Mutating a minibinder against a reverse transcriptase domain-containing protein

The target was a reverse transcriptase domain-containing protein from Pseudomonadota.

Target sequence: MTLDGLEAAVDASVTPMARTRRKCKVNVNRYADDFVVTGVSRDILENNVLPAIKQFMAVRGLELSKEKTRITHIDEGFDFLGQNVRKHGGKLLIKPAAKSEKALLEKVRGIVKKNWTATQTNLILQLNPVIRGWGMYHRHVVSKSRFTSIDAQVWRLLWRWALRRHPSKGTAWVRQKYFHTEGNRTWVFAAQTKVNGLTQRLRLFRTATIPIVRHVKIRGKANPFDPAWMSYFARRRTATVSD

Starting binder sequence: DEKPKYVLTFDSDDSELAFFDLLFNFFIGLDGDGDFDSEFLKKLPEEVERFFRRFIDILDHLIGILQ

Modelled complex:
């Protein structure tokens, strides 16, 4: 069930006075059943837009959850699709939402807890898709400090996992068993594994290794995409025009 | 003329969780490629690409409105 027509319903809630609509500067941004409506005042959003959305959804047999519906000032910020959008001292920044970080860490913790007796290889194979997916989801926003924090918290969980398996060994022995130095990186959680008869090192994915899209700015002047993604999108645009 | 400063948000966990499930299955297929249904894997890249394009378009639009 899509929310097709939501934008028109919101526009209609302020359109009976077309000049009022321009003064309200109402805009809708929608993904699937999630949406954001921007406006100049709380009153317009609460008294015009929200009732129209409730009616639009009621006609379609849908109900708008009070717990998941919020009206906020941009200085307070809001969460949308796992990102937090907030103005900090006049500068708009988009960062990973705290609840998204919490959900990731809860999932990682659950995997580690269920695998106290697993091999290091098996544990890494279960963790890497989760951590890599989360990192890829957030790499285009202001994420560097959150990536560092996530990696540190995952490291702490894995250090505890390693220590718990070897209560009679010293910490130096445990470190040497499960962690390696690779160039200028220390404490790399890694295991040897065999792929097609060849020994390979399987490393825990660290989100801090994701190239940060150089957000020259999330201010409308910069491209928030990773340069690799920009080249891909440009090639697709050129191919479409050629056709 | 006053810039928009207020935001009405409906943000379920469902869209983010569904996307994480897609990414998880995509990356597990890359790491464990072999015995899983490859037709599912062929479908994921287009869906992932479409989501990111829409997602970034939404973020750029919001920046333009709210900055």
């Amino acid at each position: 069930m899509t929310l097709d027509g939501l934008e028109a319903a919101v526009d209609a809630s302020v359109t009976p006075m077309a000049r009022t609509r321009r003064k309200c500067k109402v805009n809708v941004n929608r993904y699937a059943d999630d949406f954001v409506v921007t406006g100049v005042s709380r009153d317009i959003l609460e008294n015009n837009v929200l009732p129209a959305i409730k009616q639009f959804m009621a006609v379609r047999g849908l109900e708008l959850s009070k717990e998941k519906t919020r009206i906020t000032h941009i200085d307070e910020g809001f969460d949308f699709l796992g990102q937090n959008v907030r103005k900090h001292g006049g500068k708009l920044l988009i960062k990973p939402a705290a609840k998204s970080e919490k959900a990731l860490l809860e999932k990682v913790r659950g995997i580690v807890k269920k695998n106290w007796t697993a091999t290091q290889t098996n544990l890494i194979l279960q963790l890497n898709p989760v951590i890599r997916g989360w990192g890829m989801y957030h790499r285009h926003v202001v994420s560097k400090s959150r990536f560092t924090s996530i990696d540190a918290q995952v490291w702490r969980l894995l250090w505890r996992w390693a220590l718990r398996r070897h209560p009679s060994k010293g910490t130096a022995w445990v470190r040497q068993k499960y962690f390696h130095t690779e160039g200028n990186r220390t404490w790399v959680f890694a295991a040897q594994t065999k792929v097609n008869g060849l020994t390979q090192r399987l490393r825990l994915f660290r989100t801090a290794t994701i190239p940060i899209v150089r957000h020259v700015k999330i201010r409308g002047k910069a491209n928030p995409f990773d340069p690799a993604w920009m080249s891909y999108f440009a090639r697709r645009r050129t191919a479409t025009v050629s056709d | 003329d006053e810039k928009p400063k207020y935001v009405l948000t409906f943000d379920s966990d469902d869209s983010e969780l569904a996307f994480f499930d897609l990414l998880f299955n995509f990356f597990i297929g890359l790491d464990g490629d072999g015995d899983f249904d490859s037709e599912f894997l062929k479908k994921l890249p287009e869906e992932v690409e479409r989501f990111f394009r829409r997602f970034i378009d939404i973020l750029d639009h919001l920046i333009g409105i709210l900055q």

Every structure described here, and every gain, loss or tie, was computed rather than measured.

1. F27Y/F55K was made on the starting binder, the first template. Binder Phe27, in helix 1, had packed against target Pro129, Arg132, Gly133 and Met136, and Phe55, in helix 2, against target Leu81, Gln83 and Tyr137. The variant ranked about level and was not kept. Tyr27 lay against target Arg132 and Trp229, while Lys55 hydrogen-bonded to target His140 and the Tyr137 backbone. Polar bonds may have offset the lost packing.

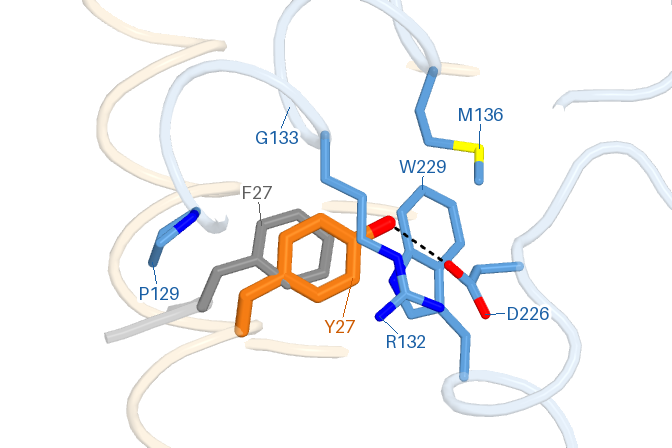
F27Y, with the old side chain in gray, the new one in orange, and target Pro129, Arg132, Gly133, Met136, Asp226 and Trp229 in blue. The close-ups each come from a single predicted structure, whose polar contacts are dashed; a bond that most other predictions lack is treated as absent in the text.

2. In F24L/E49F, binder Phe24 of helix 1 had rested on target Pro129 and Val130, whereas Glu49 of helix 2 had no steady partner. Predicted binding hardly moved, and the template stayed. Leu24 kept both contacts, suggesting that this nonpolar patch did not require a ring. Phe49 reached target Arg237 without evident benefit.

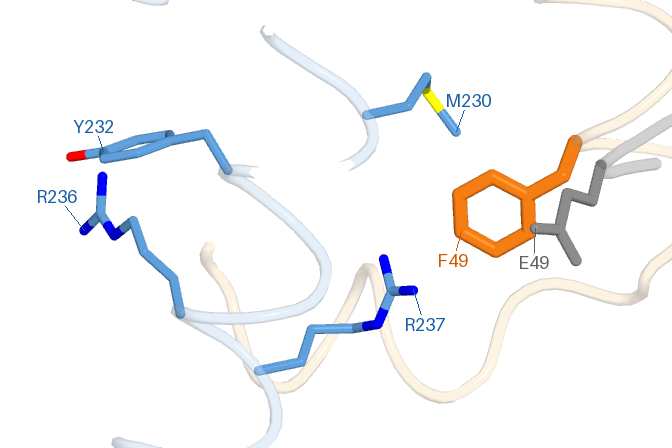
E49F beside target Met230, Tyr232, Arg236 and Arg237.

3. V7T/L59A/L62A altered the binder's strand and helix 2. Val7 had touched target Val36 and Phe78 and paired its backbone with Thr72. Leu59 had met target Ile94, and Leu62 target Asn29. By the model, this variant was far less likely to bind, and it was discarded. No reliable pose emerged. Removing so much hydrophobic surface at once was a plausible cause, but no single mutation could be blamed.

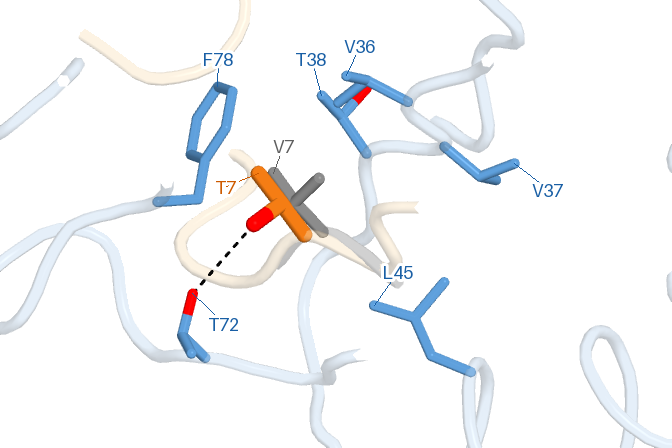
V7T with target Val36, Val37, Thr38, Leu45, Thr72 and Phe78.

4. L8E/L62M replaced binder Leu8, which had paired its backbone with target Val37 and packed against Leu45, Leu50 and Ile71, along with Leu62, the neighbor of target Asn29. The pair was computed to be unfavorable and was dropped. Met62 added target Phe78 and Phe80. Glu8 kept the same partners, placing a charge among hydrophobic side chains, where shedding water was probably costly. Binder Phe10 also lost its backbone bond to target Phe35.

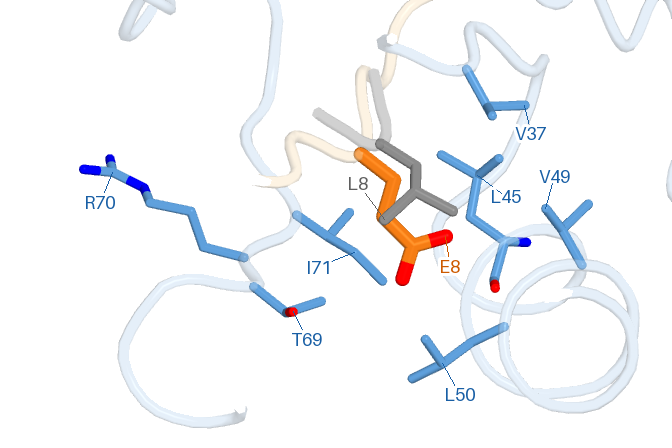
L8E among target Val37, Leu45, Val49, Leu50 and Ile71.

5. R54P/F55K changed adjacent residues of helix 2. Binder Arg54 had touched target Tyr31 and hydrogen-bonded to the Arg30 backbone, while Phe55 had contacted target Leu81, Gln83 and Tyr137. The score showed little difference, so the template stood. Pro54 kept only target Tyr31, Lys55 lay against target Tyr31, Leu81 and Tyr137, and the pose shifted. Proline usually strains a helix, and the contacts did not explain its tolerance here.

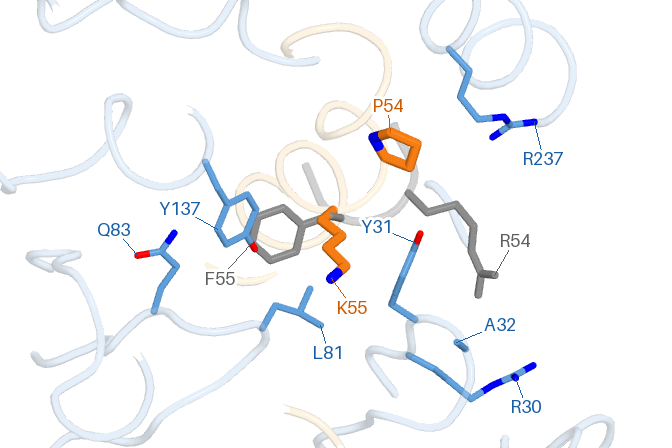
R54P and F55K near target Arg30, Tyr31, Leu81, Gln83 and Tyr137.

6. F55L/I65T made two helix 2 side chains smaller. Binder Phe55 had sat against target Leu81, Gln83 and Tyr137, and Ile65 against target Asn27 and Thr38. The effect was computed to be neutral, and neither mutation was retained. Leu55 gave up target Gln83 and Thr65 gave up target Asn27, so those contacts appeared dispensable.

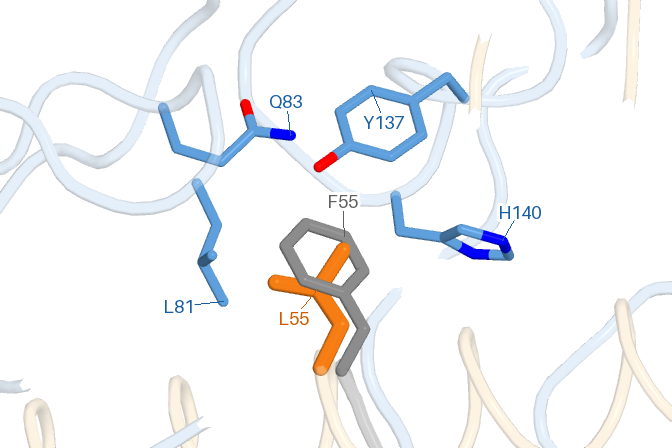
F55L with target Leu81, Gln83, Tyr137 and His140.

7. F51L/F55K removed two rings from helix 2. Binder Phe51 had packed on target Tyr31 and Tyr137, and Phe55 on target Leu81, Gln83 and Tyr137. This combination was predicted to boost binding and became the template. Leu51 only grazed target Tyr31, while Lys55 lay along target Tyr137 and hydrogen-bonded to its backbone. Since F55K had appeared in two neutral variants, the gain may have depended on Leu51, perhaps through reduced crowding, although F51L was never tested alone.

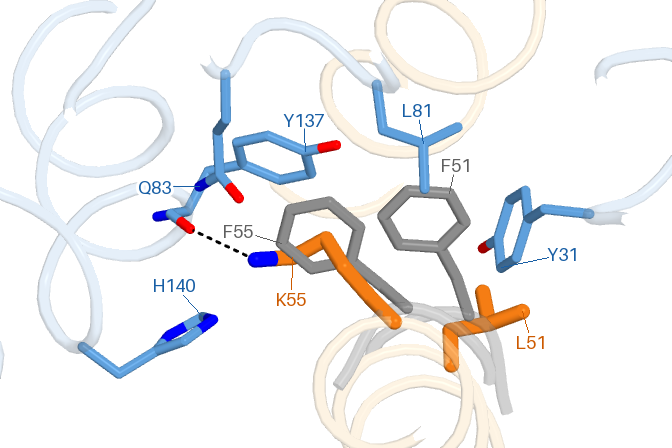
F51L and F55K beside target Tyr31, Leu81, Gln83, Tyr137 and His140.

8. D11Q/K55Y/L59M involved the loop after the strand as well as helix 2. Binder Asp11 had formed a salt bridge with target Lys99, bonded to the Lys68 and Leu81 backbones, and sat near Phe80 and the like-charged Asp34. Lys55 had engaged target Tyr137, and Leu59 target Ile94. The variant was inferior by the score and was set aside. Gln11 lost the salt bridge and the Leu81 bond, Tyr55 hydrogen-bonded to target Gln83 and His140, and Met59 moved to target Gln83 and Phe225. The pose shifted, and binder Ser12 and Glu16 lost hydrogen bonds, which may have outweighed the gains.

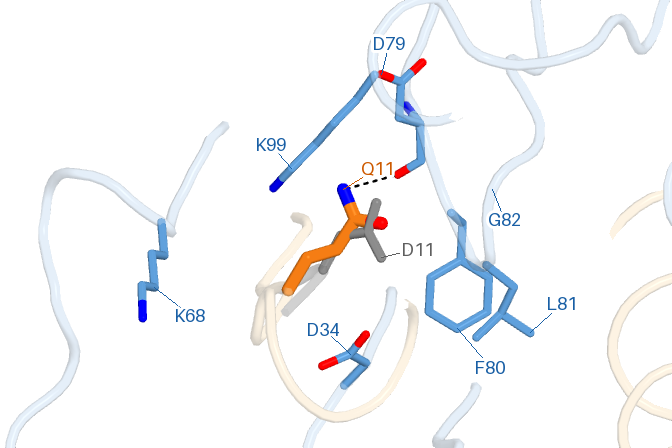
D11Q with target Asp34, Lys68, Asp79, Phe80, Leu81 and Lys99.

9. E47M/L59V mutated binder Glu47, a helix 2 residue without lasting target contact, and Leu59, which had leaned on target Ile94. It ranked lower, leaving the template in place. Met47 found no partner either, and Val59 touched target His215 instead of Ile94. Valine, being short and a poor helix former, was the likelier culprit.

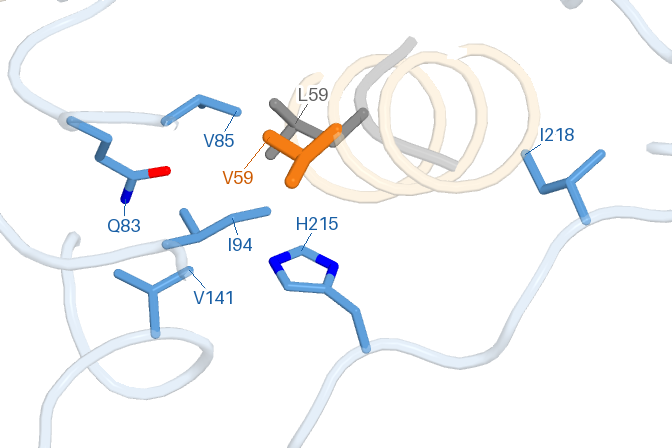
L59V near target Gln83, Val85, Ile94, His215 and Ile218.

10. F26Y/L44Q/E49M lay at the edge of the interface. Binder Phe26 in helix 1 had packed on target Tyr232. In helix 2, Leu44 had just brushed that same tyrosine, and Glu49 had skimmed target Phe225 and Met230. The model found binding about equally likely, and the template was unchanged. None of the new side chains held a steady contact, suggesting that the old contacts had contributed little.

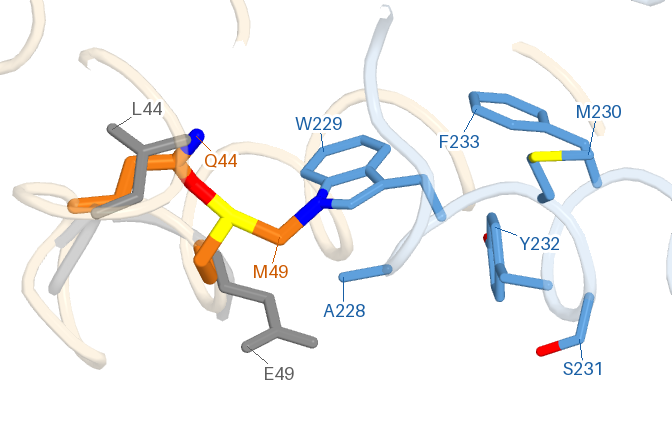
L44Q and E49M with target Trp229, Met230, Tyr232 and Phe233.

11. In Y6M/N25S/L44M, binder Tyr6 of the strand had paired its backbone with target Gly39 and touched Ser41, Arg42 and His73. Asn25 in helix 1 had no stable partner, and Leu44 had barely reached target Tyr232. The ranking was essentially the same, so nothing was carried forward. Met6 preserved all of tyrosine's contacts and added target Thr72, Ser25 remained free, and Met44 grazed target Met136. Backbone pairing probably mattered more than the ring at position 6.

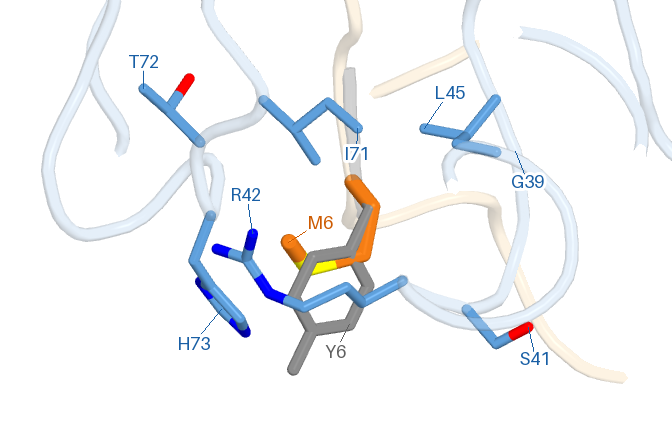
Y6M beside target Gly39, Ser41, Arg42, Thr72 and His73.

12. L59K/D60E changed binder Leu59, the partner of target Ile94, and Asp60, which had made no consistent contact. The mutations were predicted to diminish binding and were rejected. Lys59 left target Ile94 for Leu81 and a hydrogen bond to Gln83, while Glu60 reached target His215 and Ile218. Binder Lys55 and Leu66 also lost hydrogen bonds. A charge at position 59 seemed poorly matched to its largely nonpolar surroundings.

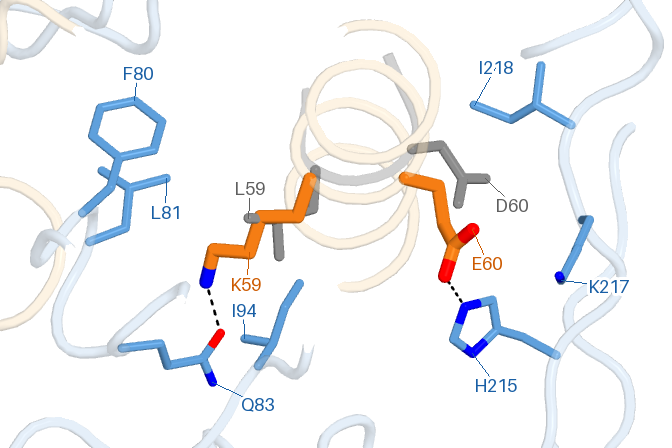
L59K and D60E with target Leu81, Gln83, Ile94, His215 and Ile218.

13. L51Y/F52R acted on helix 2, where binder Leu51 had scarcely touched target Tyr31 and Phe52 had nestled against target Met136, Tyr137, His140 and Trp229. The model judged this variant less likely to bind, and the template remained. Tyr51 packed on target Tyr31, but Arg52 lost all of its predecessor's packing and approached target Arg139. Lost burial and charge repulsion probably both hurt, though restoring a ring at position 51 may also have contributed.

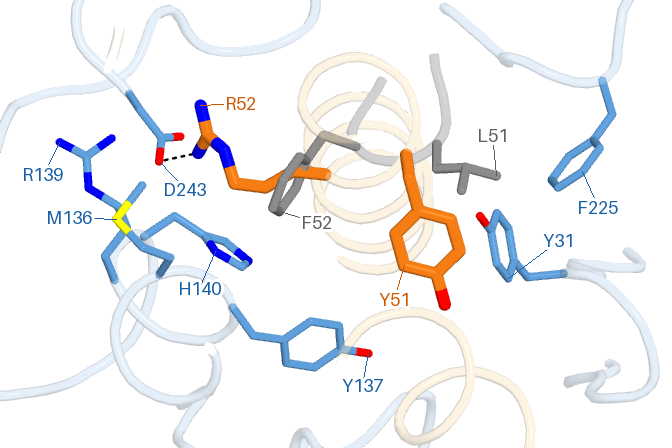
L51Y and F52R near target Tyr31, Met136, Tyr137, Arg139 and His140.

14. K5V/D11E/I65V spanned strand, loop and helix. Binder Lys5 had paired its backbone with target Gly39 and Ile74 and touched His73. Asp11 had bonded to target Lys99 and the Lys68 and Leu81 backbones, and Ile65 had contacted target Asn27 and Thr38. The variant ranked below the template and was not adopted. Val5 preserved the pairing, and Val65 kept only target Thr38. Glu11 lost the Lys99 and Leu81 bonds, as Gln11 had, and lay near both target Asp34 and Asp79. The site apparently suited a shorter side chain.

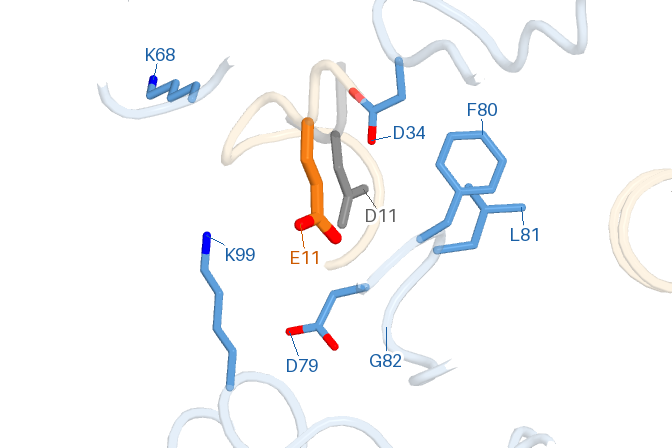
D11E among target Asp34, Lys68, Asp79, Phe80, Leu81 and Lys99.

15. V7A/F10Y/D33H included two strand positions. Binder Val7 had paired with target Thr72 and touched Phe78, and Phe10 had paired with target Phe35 and packed on it, Leu64 and Lys68. Asp33, in a binder loop, had only fleeting contacts, including target Arg132. Predicted binding held steady, as did the template. Ala7 and Tyr10 kept their predecessors' contacts, Tyr10 added target Ser65, and His33 had no regular partner. Preserved strand pairing likely explained the tolerance.

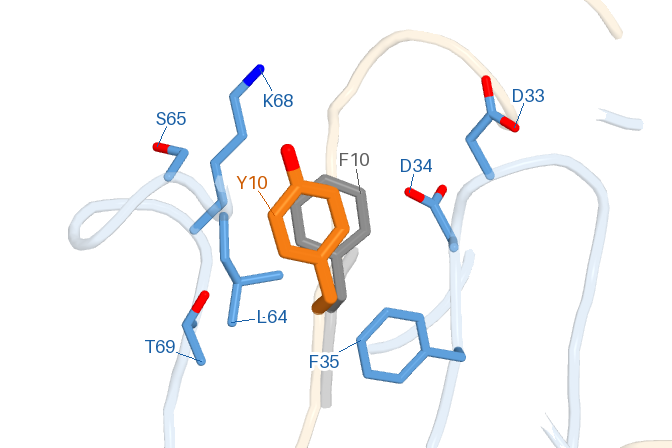
F10Y with target Phe35, Leu64, Ser65 and Lys68.

16. F27Y/L59F/D60E changed both helices. Binder Phe27 had covered target Pro129, Arg132, Gly133 and Met136, Leu59 had touched target Ile94, and Asp60 had lacked a steady partner. This variant was superior by the score and became the template. Tyr27 kept its packing and hydrogen-bonded to target Asp226. Phe59 contacted target Phe80, Leu81, Gln83, Val85, Ile94 and His215, while Glu60 touched target His215 and bonded through its backbone to Arg219. F27Y and D60E had earlier appeared in variants that brought no gain, so fuller filling of the pocket by Phe59 was the likeliest explanation, though it was not isolated.

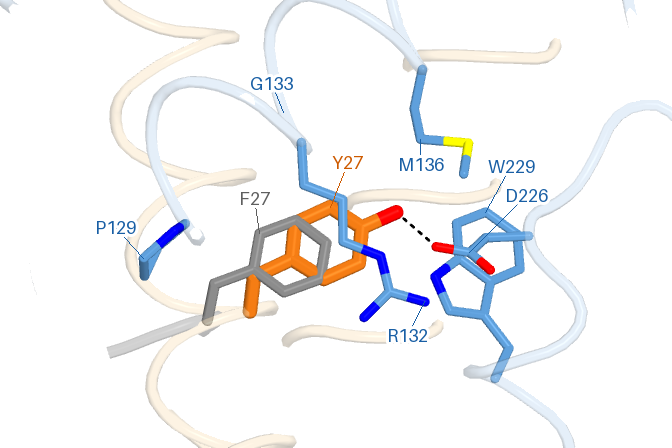
F27Y beside target Pro129, Arg132, Gly133, Met136, Asp226 and Trp229.

The best design overall was variant 16, which carried F27Y/F51L/F55K/L59F/D60E. It ranked higher than the starting binder, and its interface was predicted with confidence.

Final binder sequence: DEKPKYVLTFDSDDSELAFFDLLFNFYIGLDGDGDFDSEFLKKLPEEVERLFRRKIDIFEHLIGILQ

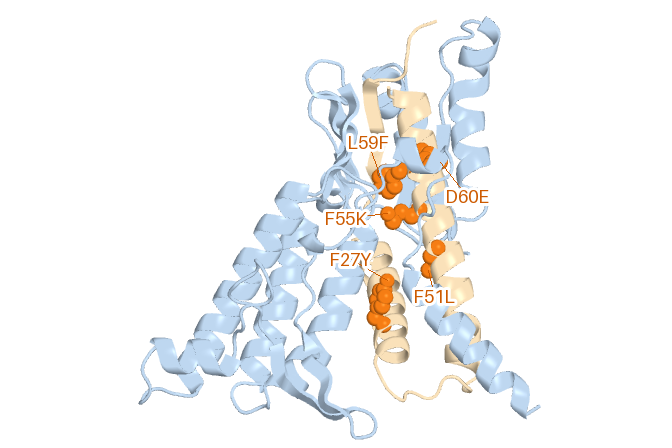
The whole final complex, with the target in pale blue, the binder in pale orange, and side chains that differ from the start as orange spheres.

For this target, the predictions favored a binder strand, residues 5 to 10, paired backbone to backbone with the target, with a hydrophobic Leu8 facing target Leu45, Leu50 and Ile71. Binder positions 6, 7 and 10 accepted other side chains while that pairing held. In the following loop, the short Asp11 was preferred, keeping its bond to the target Leu81 backbone.

Along the target helix from Pro129 to Tyr137, the predictions favored nonpolar packing from binder helix 1, with phenylalanine or leucine at 24 and an aromatic ring at 27. In helix 2 they favored Phe52 against target Met136 and Tyr137, Leu51 together with Lys55, and a large aromatic residue at 59 near target Ile94, accompanied by Glu60. Edge positions 26, 44 and 49 seemed permissive. The changes to avoid, all inferred from combined mutations, were a charge at 8, 52 or 59, a longer side chain at 11, and a small or flexible replacement at 59, especially alongside losses of hydrophobic surface at 7 and 62.